Side-chain preferences of a minibinder directed at Mesomycoplasma HU

The target was the DNA-binding protein HU from Mesomycoplasma, a member of a family of small proteins that help compact the bacterial chromosome. The site considered here spanned helices near both ends of its chain, together with the strands and loops beside them.

Target sequence: MTKKELILEIATKTNQTQKNVEEFLESFIKIVTKKISNDEKINISGFGMFVSIRKKARETTYWKTKEVFQVPEQRVPKFKPSKTLKEAVALKNNN

The starting binder was a helical miniprotein of 87 residues: MSEEEEDRLLRVLAATFRAIRLALAEAMFPGGPRARRLYRRLARRGKAEVEEVAEEVAEGGESGTVASFVSTSRSMFRNVLKDDEDQ

This is the structural model for those sequences.
Amino acid sequence: MTKKELILEIATKTNQTQKNVEEFLESFIKIVTKKISNDEKINISGFGMFVSIRKKARETTYWKTKEVFQVPEQRVPKFKPSKTLKEAVALKNNN
Amino acid sequence: MSEEEEDRLLRVLAATFRAIRLALAEAMFPGGPRARRLYRRLARRGKAEVEEVAEEVAEGGESGTVASFVSTSRSMFRNVLKDDEDQ
Repeated sequence: MTKKELILEIATKTNQTQKNVEEFLESFIKIVTKKISNDEKINISGFGMFVSIRKKARETTYWKTKEVFQVPEQRVPKFKPSKTLKEAVALKNNN
Repeated sequence: MSEEEEDRLLRVLAATFRAIRLALAEAMFPGGPRARRLYRRLARRGKAEVEEVAEEVAEGGESGTVASFVSTSRSMFRNVLKDDEDQ
């Protein structure tokens, strides 16, 4: 599912224009990105939490040549689903 | 945008997810009448939160951005809560 397809589904289900839904989604994305980039956490009740986490610096080996590389500490975005969301997914029988 | 305006916008966006969740409930959580009743109750609380933000915007002279999202959110809640009372 692409962003465009998601916008259409939400617009249809809420009887909104695609333009209004797109503006909503884009604004949401911008704010969440800004906040988690500043080490803030965004919790959406019943859905989940958006955060940034730091992965520790480590060494890794390039499998092809066995050369050792230093991987610096990196910040990565993460989504932590709420219990409600996890339960909703689990109810859809895995056929 | 000021930090205060950003917080109000986030309140509106987060509350509006309750309307979207109710609209998608049949596909996501077909837990029967009890679950549907819970989602409707949560959606009404989300609508109340959006109306509270709308009053703050009217009193505080906020930017048109928050007001635009309030308008969109109100429309979403109207569609998902179809209980014969429109705003």

All structures and outcomes described here were computed, and none was measured experimentally. Each design was made from the best sequence so far, termed the working design, and compared with it.

The first design carried F69Y in the binder's third helix. The starting binder could not be placed reliably on HU, so F69 had no assignable partners. With F69Y in place, the binder was predicted to bind about as before. Its placement remained uncertain, leaving no contacts to interpret, and the starting sequence was kept.

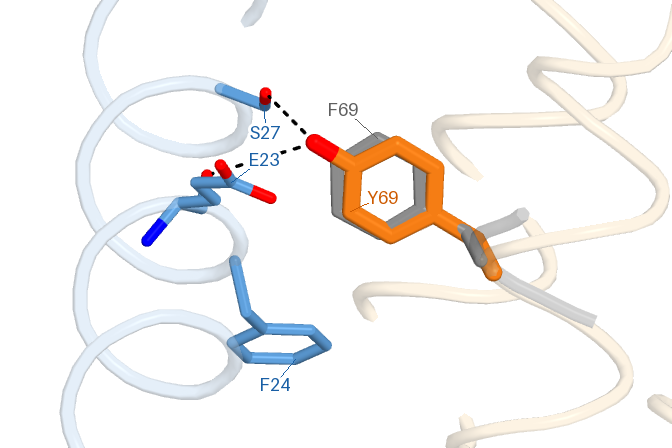
The F69Y mutation near target E23, F24 and S27, with the old side chain in gray, the new one in orange and target residues in blue. The close-ups each come from a single predicted structure, whose polar contacts are dashed; only those that persist from model to model count as bonds in the text.

L13H altered a leucine in the binder's first helix, whose partners were likewise undefined. Our model estimated that L13H boosted binding. The binder now had a defined position, with H13 lying against target F24, S27 and F28 and hydrogen bonding to S27. Histidine probably suited this patch because its ring can meet aromatic neighbours while offering a polar nitrogen to the serine between them. This became the working design.

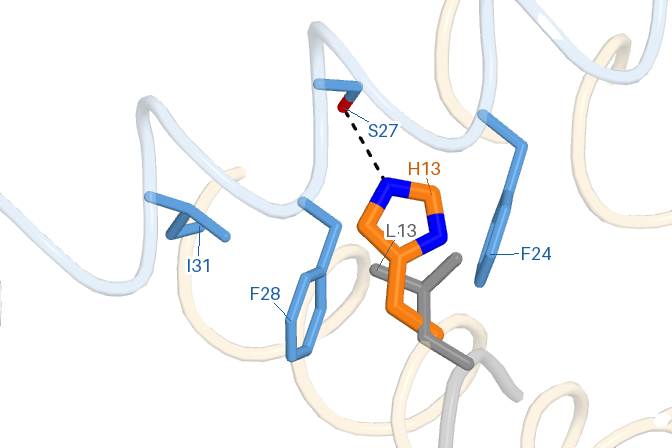
The L13H mutation with target F24, S27, F28 and I31.

A27D+L42H+N79Q changed a residue in each binder helix. A27 had no persistent partner, L42 grazed target S45, and N79 rested on target N15 while hydrogen bonding to the backbone of T14. The combination was evaluated for its effect on binding, and the prediction was favorable. D27 formed a salt bridge with target K13, although it also lay near the similarly charged E9. H42 made no lasting contact, and Q79 lay against target T14 and N15 without the earlier hydrogen bond. The salt bridge was a plausible contributor, but its effect was not isolated. All three mutations were carried forward.

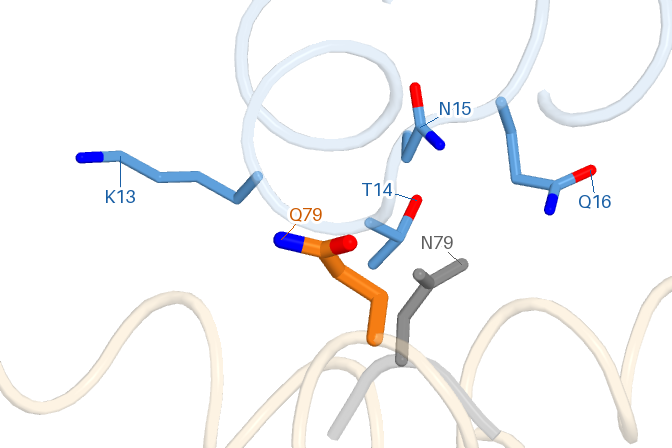
The N79Q mutation with target K13, T14, N15 and Q16.

In A23G+M76L, the binder alanine being replaced had touched target K13, and the methionine had touched target T14 and Q16. The sequence containing A23G+M76L was predicted to bind far more loosely. It could no longer be positioned with confidence. Glycine may have destabilized the first helix, or branched leucine may have fitted poorly where methionine had lain, and these possibilities could not be separated. Neither mutation was kept.

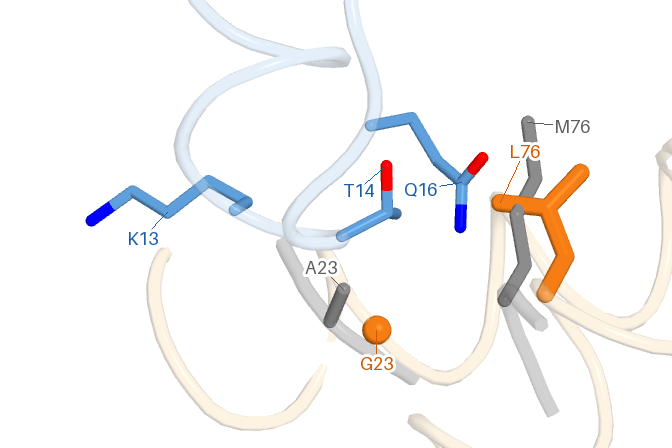
The A23G and M76L mutations with target K13, T14 and Q16.

A14Q+M28L+F69H involved binder A14 and M28, which brushed target I44 and K92 respectively, and F69, which lay against target E23, F24 and S27. Once these mutations were introduced, the binder was expected to bind more tightly. Q14 hydrogen bonded to the backbone of target N43, whereas L28 had no stable partner and H69 only skimmed the phenylalanine's former neighbours. Binder R21 also moved its hydrogen bond from the backbone of target G46 to that of S45. Glutamine's reach to the strand may have outweighed the lost packing, though the gain belonged to the set, which entered the working design together.

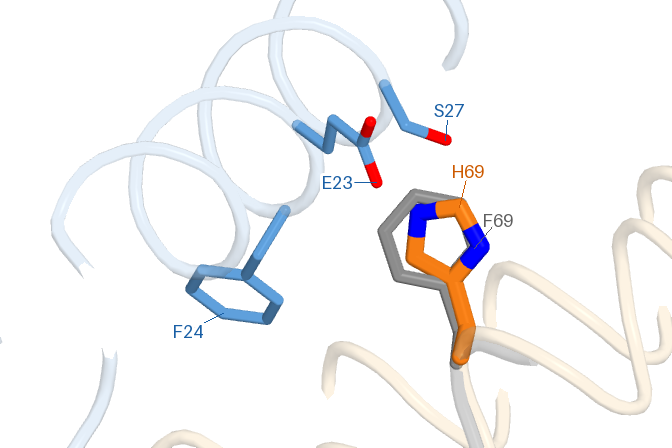
The F69H mutation with target E23, F24 and S27.

E26D+G32N changed a first-helix residue and a loop residue of the binder, neither in regular contact with HU. By the model's estimate, the pair left binding essentially unchanged. D26 and N32 also failed to engage the target, which probably explained the indifference, and the working design stood.

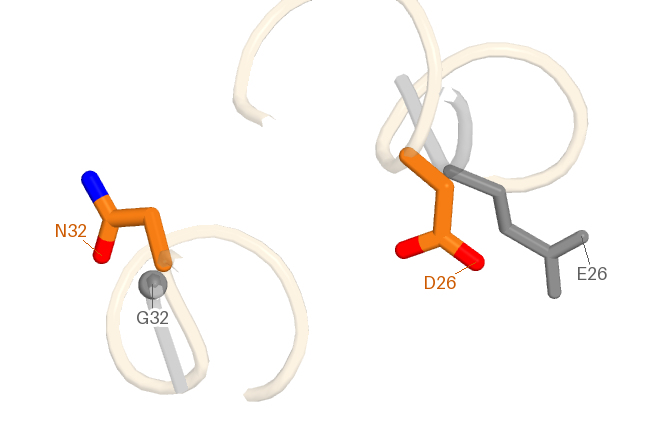
The E26D and G32N mutations, with no target residue near enough to be drawn.

S75T replaced a serine in the binder's third helix that hydrogen bonded to target Q16. When its effect on binding was computed, the call was neutral. T75 leaned on Q16 without that bond, while the backbone of binder T72 gained a hydrogen bond to the same glutamine. One interaction seemed to compensate for the other, and serine was retained.

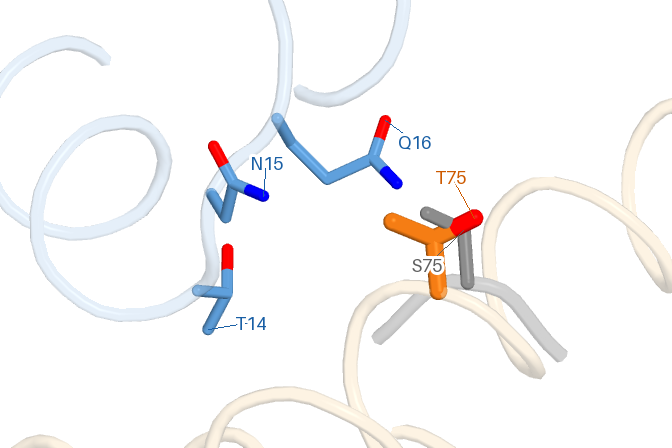
The S75T mutation with target T14, N15 and Q16.

R21M exchanged the first-helix arginine that hydrogen bonded to the backbone of target S45. The sequence containing R21M bound more tightly in the prediction. M21 settled against target F47, and binder F17 shifted from target F24 to F47 as well. In the binder's second helix, R34 reached target L91 and Y39 hydrogen bonded to the backbone of target G46. A flexible, nonpolar side chain apparently served better beside F47 than a charged one, which is costly to remove from water. R21M was carried forward.

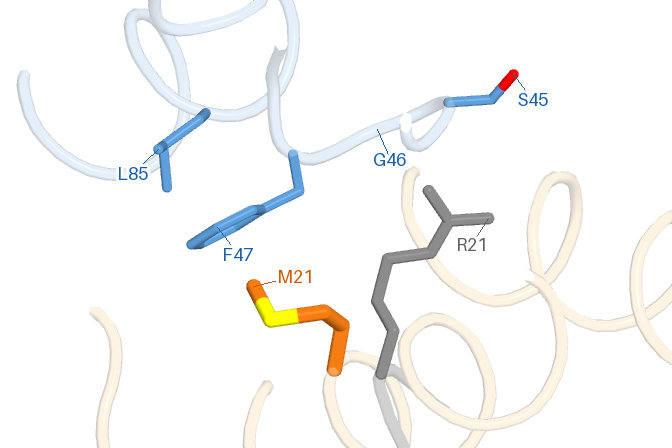
The R21M mutation with target S45, G46, F47 and L85.

G32N was then examined alone, at a loop glycine that still had no consistent partner. With this mutation, the binder was predicted to hold the target much as before. This time N32 hydrogen bonded to the backbone of target A88 and touched L91, but binder R34 lost its own contact with L91. The exchange may have cancelled any benefit, and glycine stayed.

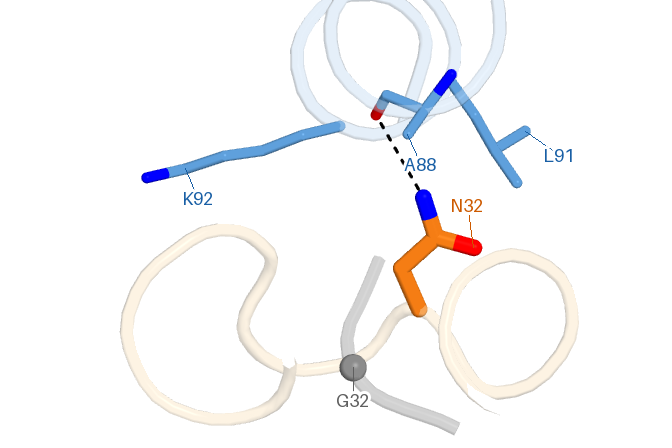
The G32N mutation with target A88, L91 and K92.

F17M altered a first-helix phenylalanine nestled against target F28, I44 and F47. Our model estimated that F17M did not appreciably change binding. Methionine kept those partners and added target F24, while binder R34 again left target L91. The hydrophobic patch thus appeared not to require an aromatic ring from this position. The working design kept F17.

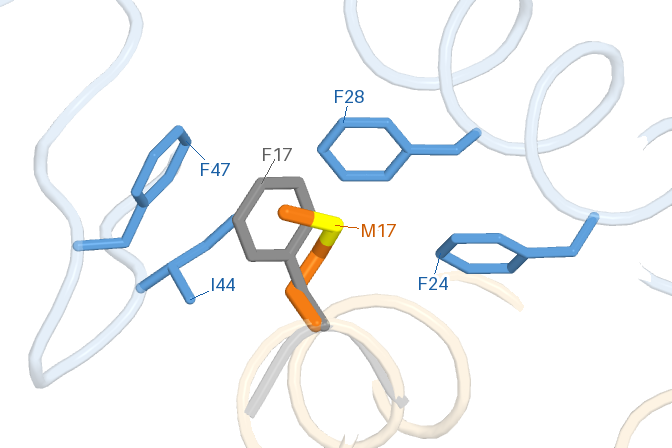
The F17M mutation with target F24, F28, I44 and F47.

D27S+L38F replaced the binder aspartate that paired with target K13 near E9, and a second-helix leucine that touched target T84. The predicted effect on binding was unfavorable. S27 hydrogen bonded to both E9 and K13, and F38 contacted target G46 as well as T84. However, the salt bridge was gone, binder H42 lost its packing against G46 and its hydrogen bond to T84, and binder R34 parted from target L91. Either the missing charge or crowding of H42 by the larger ring could have been responsible. The pair was discarded.

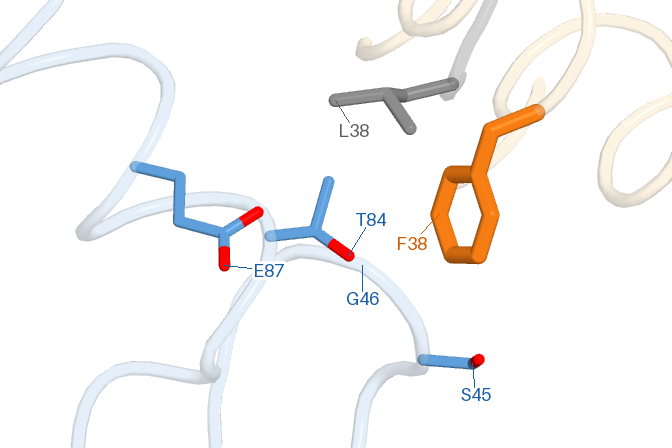
The L38F mutation with target S45, G46, T84 and E87.

L9M+H13I+Q14S lay within the binder's first helix. L9 touched target I31, H13 sat among target F24, S27 and F28 with its bond to S27, and Q14 bonded to the backbone of target N43. The sequence containing these mutations was modelled as binding more loosely. M9 and I13 preserved the packing partners, but isoleucine could not bond to S27, and the short S14 scarcely reached N43 and I44. Binder D7 also lost a salt bridge with target K35. Elsewhere, binder R18 gained contact with target S45, and binder H69 moved from target E23 to F24 and bonded to S27. These gains apparently did not offset the lost polar interactions, and the set was rejected.

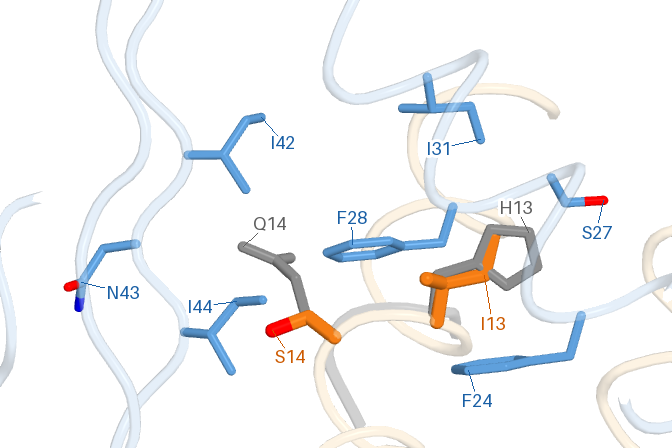
The H13I and Q14S mutations with target F24, S27, F28, I31, I42, N43 and I44.

H13L+H42L+Q79N restored three starting residues. Binder H13 occupied its patch around target S27, H42 by now touched target S45 and G46 and bonded to T84, and Q79 rested on target T14 and N15. Once they were reverted, the binder was predicted to bind more loosely. The leucines kept much of the packing but neither hydrogen bond, N79 made only glancing contact, and binder R34 left target L91. Binder H69 again bonded to S27, and F17 regained target F24. The result agreed with the earlier benefit of L13H alone, although the other reversions may have contributed. The working design was unchanged.

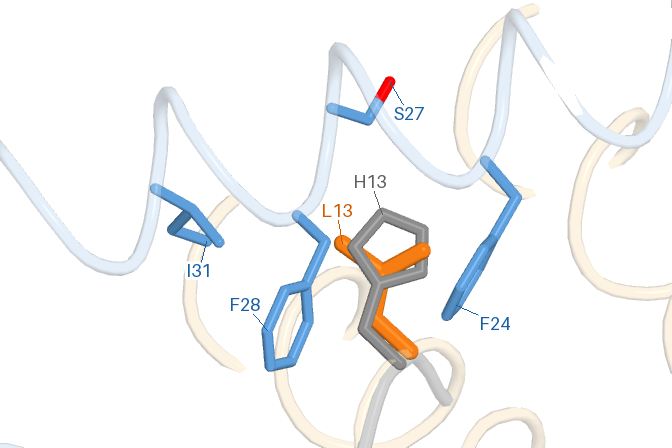
The H13L mutation with target F24, S27, F28 and I31.

A23E substituted the binder alanine that lay against target K13. The model estimated that A23E greatly diminished binding. E23 still touched K13 but formed no salt bridge, while binder H42 lost its bond to target T84 and R34 its contact with target L91. These changes did not fully explain so large a loss. Together with the glycine-containing design, the result suggested a preference for a small, helix-favoring residue here, and alanine was kept.

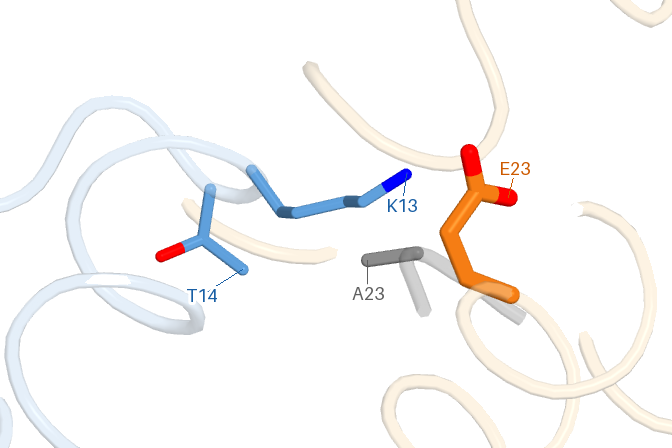
The A23E mutation with target K13 and T14.

F17Y added a hydroxyl to the binder ring that contacted target F28, I44 and F47. It was evaluated for its effect on binding, and the prediction was strongly unfavorable. Y17 lay against target F24, L25, F28 and I44 but no longer F47, and binder H69 lost contact with target E23. Since methionine had been tolerated, the likely cost was placing a polar group in nonpolar surroundings without a bonding partner. The mutation was dropped.

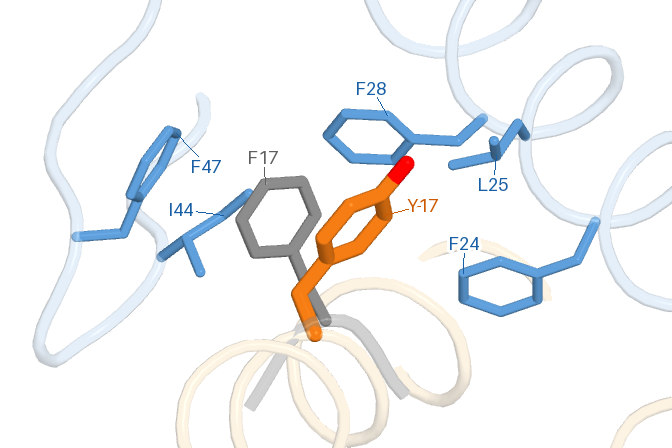
The F17Y mutation with target F24, L25, F28, I44 and F47.

F17L+R18Q changed the same phenylalanine, still against target F28, I44 and F47, and the adjacent arginine, which only grazed target I44 and S45. The sequence containing F17L+R18Q was predicted to bind more tightly. L17 retained I44 and F47, and Q18 hydrogen bonded to the backbone of S45. Binder Q14 traded its bond to target N43 for packing against I44, binder R34 bonded to the backbone of target N95, and binder E3 came near the like charge of target E40. Leucine probably preserved the nonpolar fit while glutamine added a polar anchor, but neither was tested alone. Both were kept.

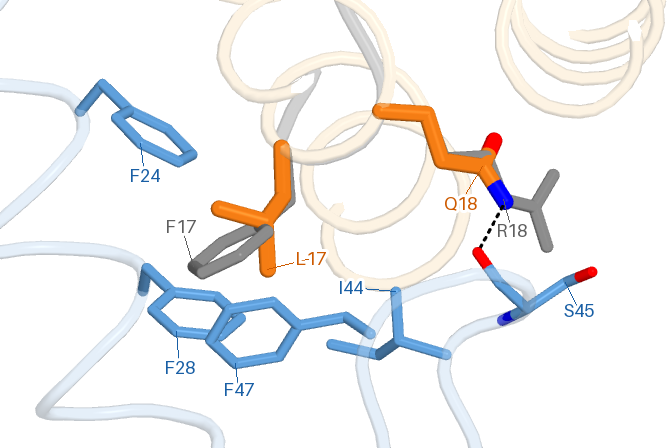
The F17L and R18Q mutations with target F24, F28, I44, S45 and F47.

This design was the best overall, with a confidently modelled interface and far better predicted binding than the start. It carried L13H+A14Q+F17L+R18Q+R21M+A27D+M28L+L42H+F69H+N79Q.

Final sequence: MSEEEEDRLLRVHQATLQAIMLALAEDLFPGGPRARRLYRRHARRGKAEVEEVAEEVAEGGESGTVASHVSTSRSMFRQVLKDDEDQ

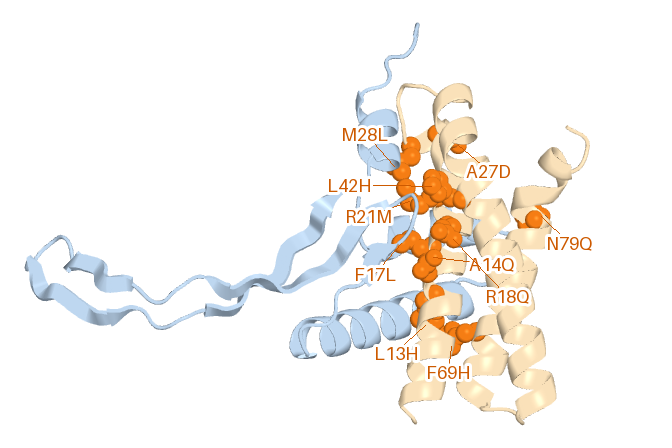
The whole final complex, with the target in pale blue, the binder in pale orange and side chains that differ from the start as orange spheres.

Taken together, the predictions favored a binder whose first helix laid nonpolar side chains along HU. Binder L9 and L10 met target I31, binder I20 and L24 met target I10, and leucine at 17 and methionine at 21 met target F47. Around this core they favored polar residues with suitable partners, most clearly histidine at 13, which combined aromatic packing with a bond to target S27. Glutamines at 14 and 18 beside target I44 and S45, aspartate at 27 opposite target K13, and histidine at 42 near target T84 were supported only in combinations. The final interface also included salt bridges from binder E6 and D7 to target K34 and K35, contacts from binder F29, L38 and Y39 to the target's last helix, and contacts from binder S75, M76 and Q79 around target T14 to Q16.

The predictions argued against tyrosine at binder position 17, arginine at 21, replacing alanine at 23, and aliphatic residues in place of histidine at 13. They gave no reason to alter positions 26, 32 or 75, where the mutations tried either missed the target or exchanged one contact for another.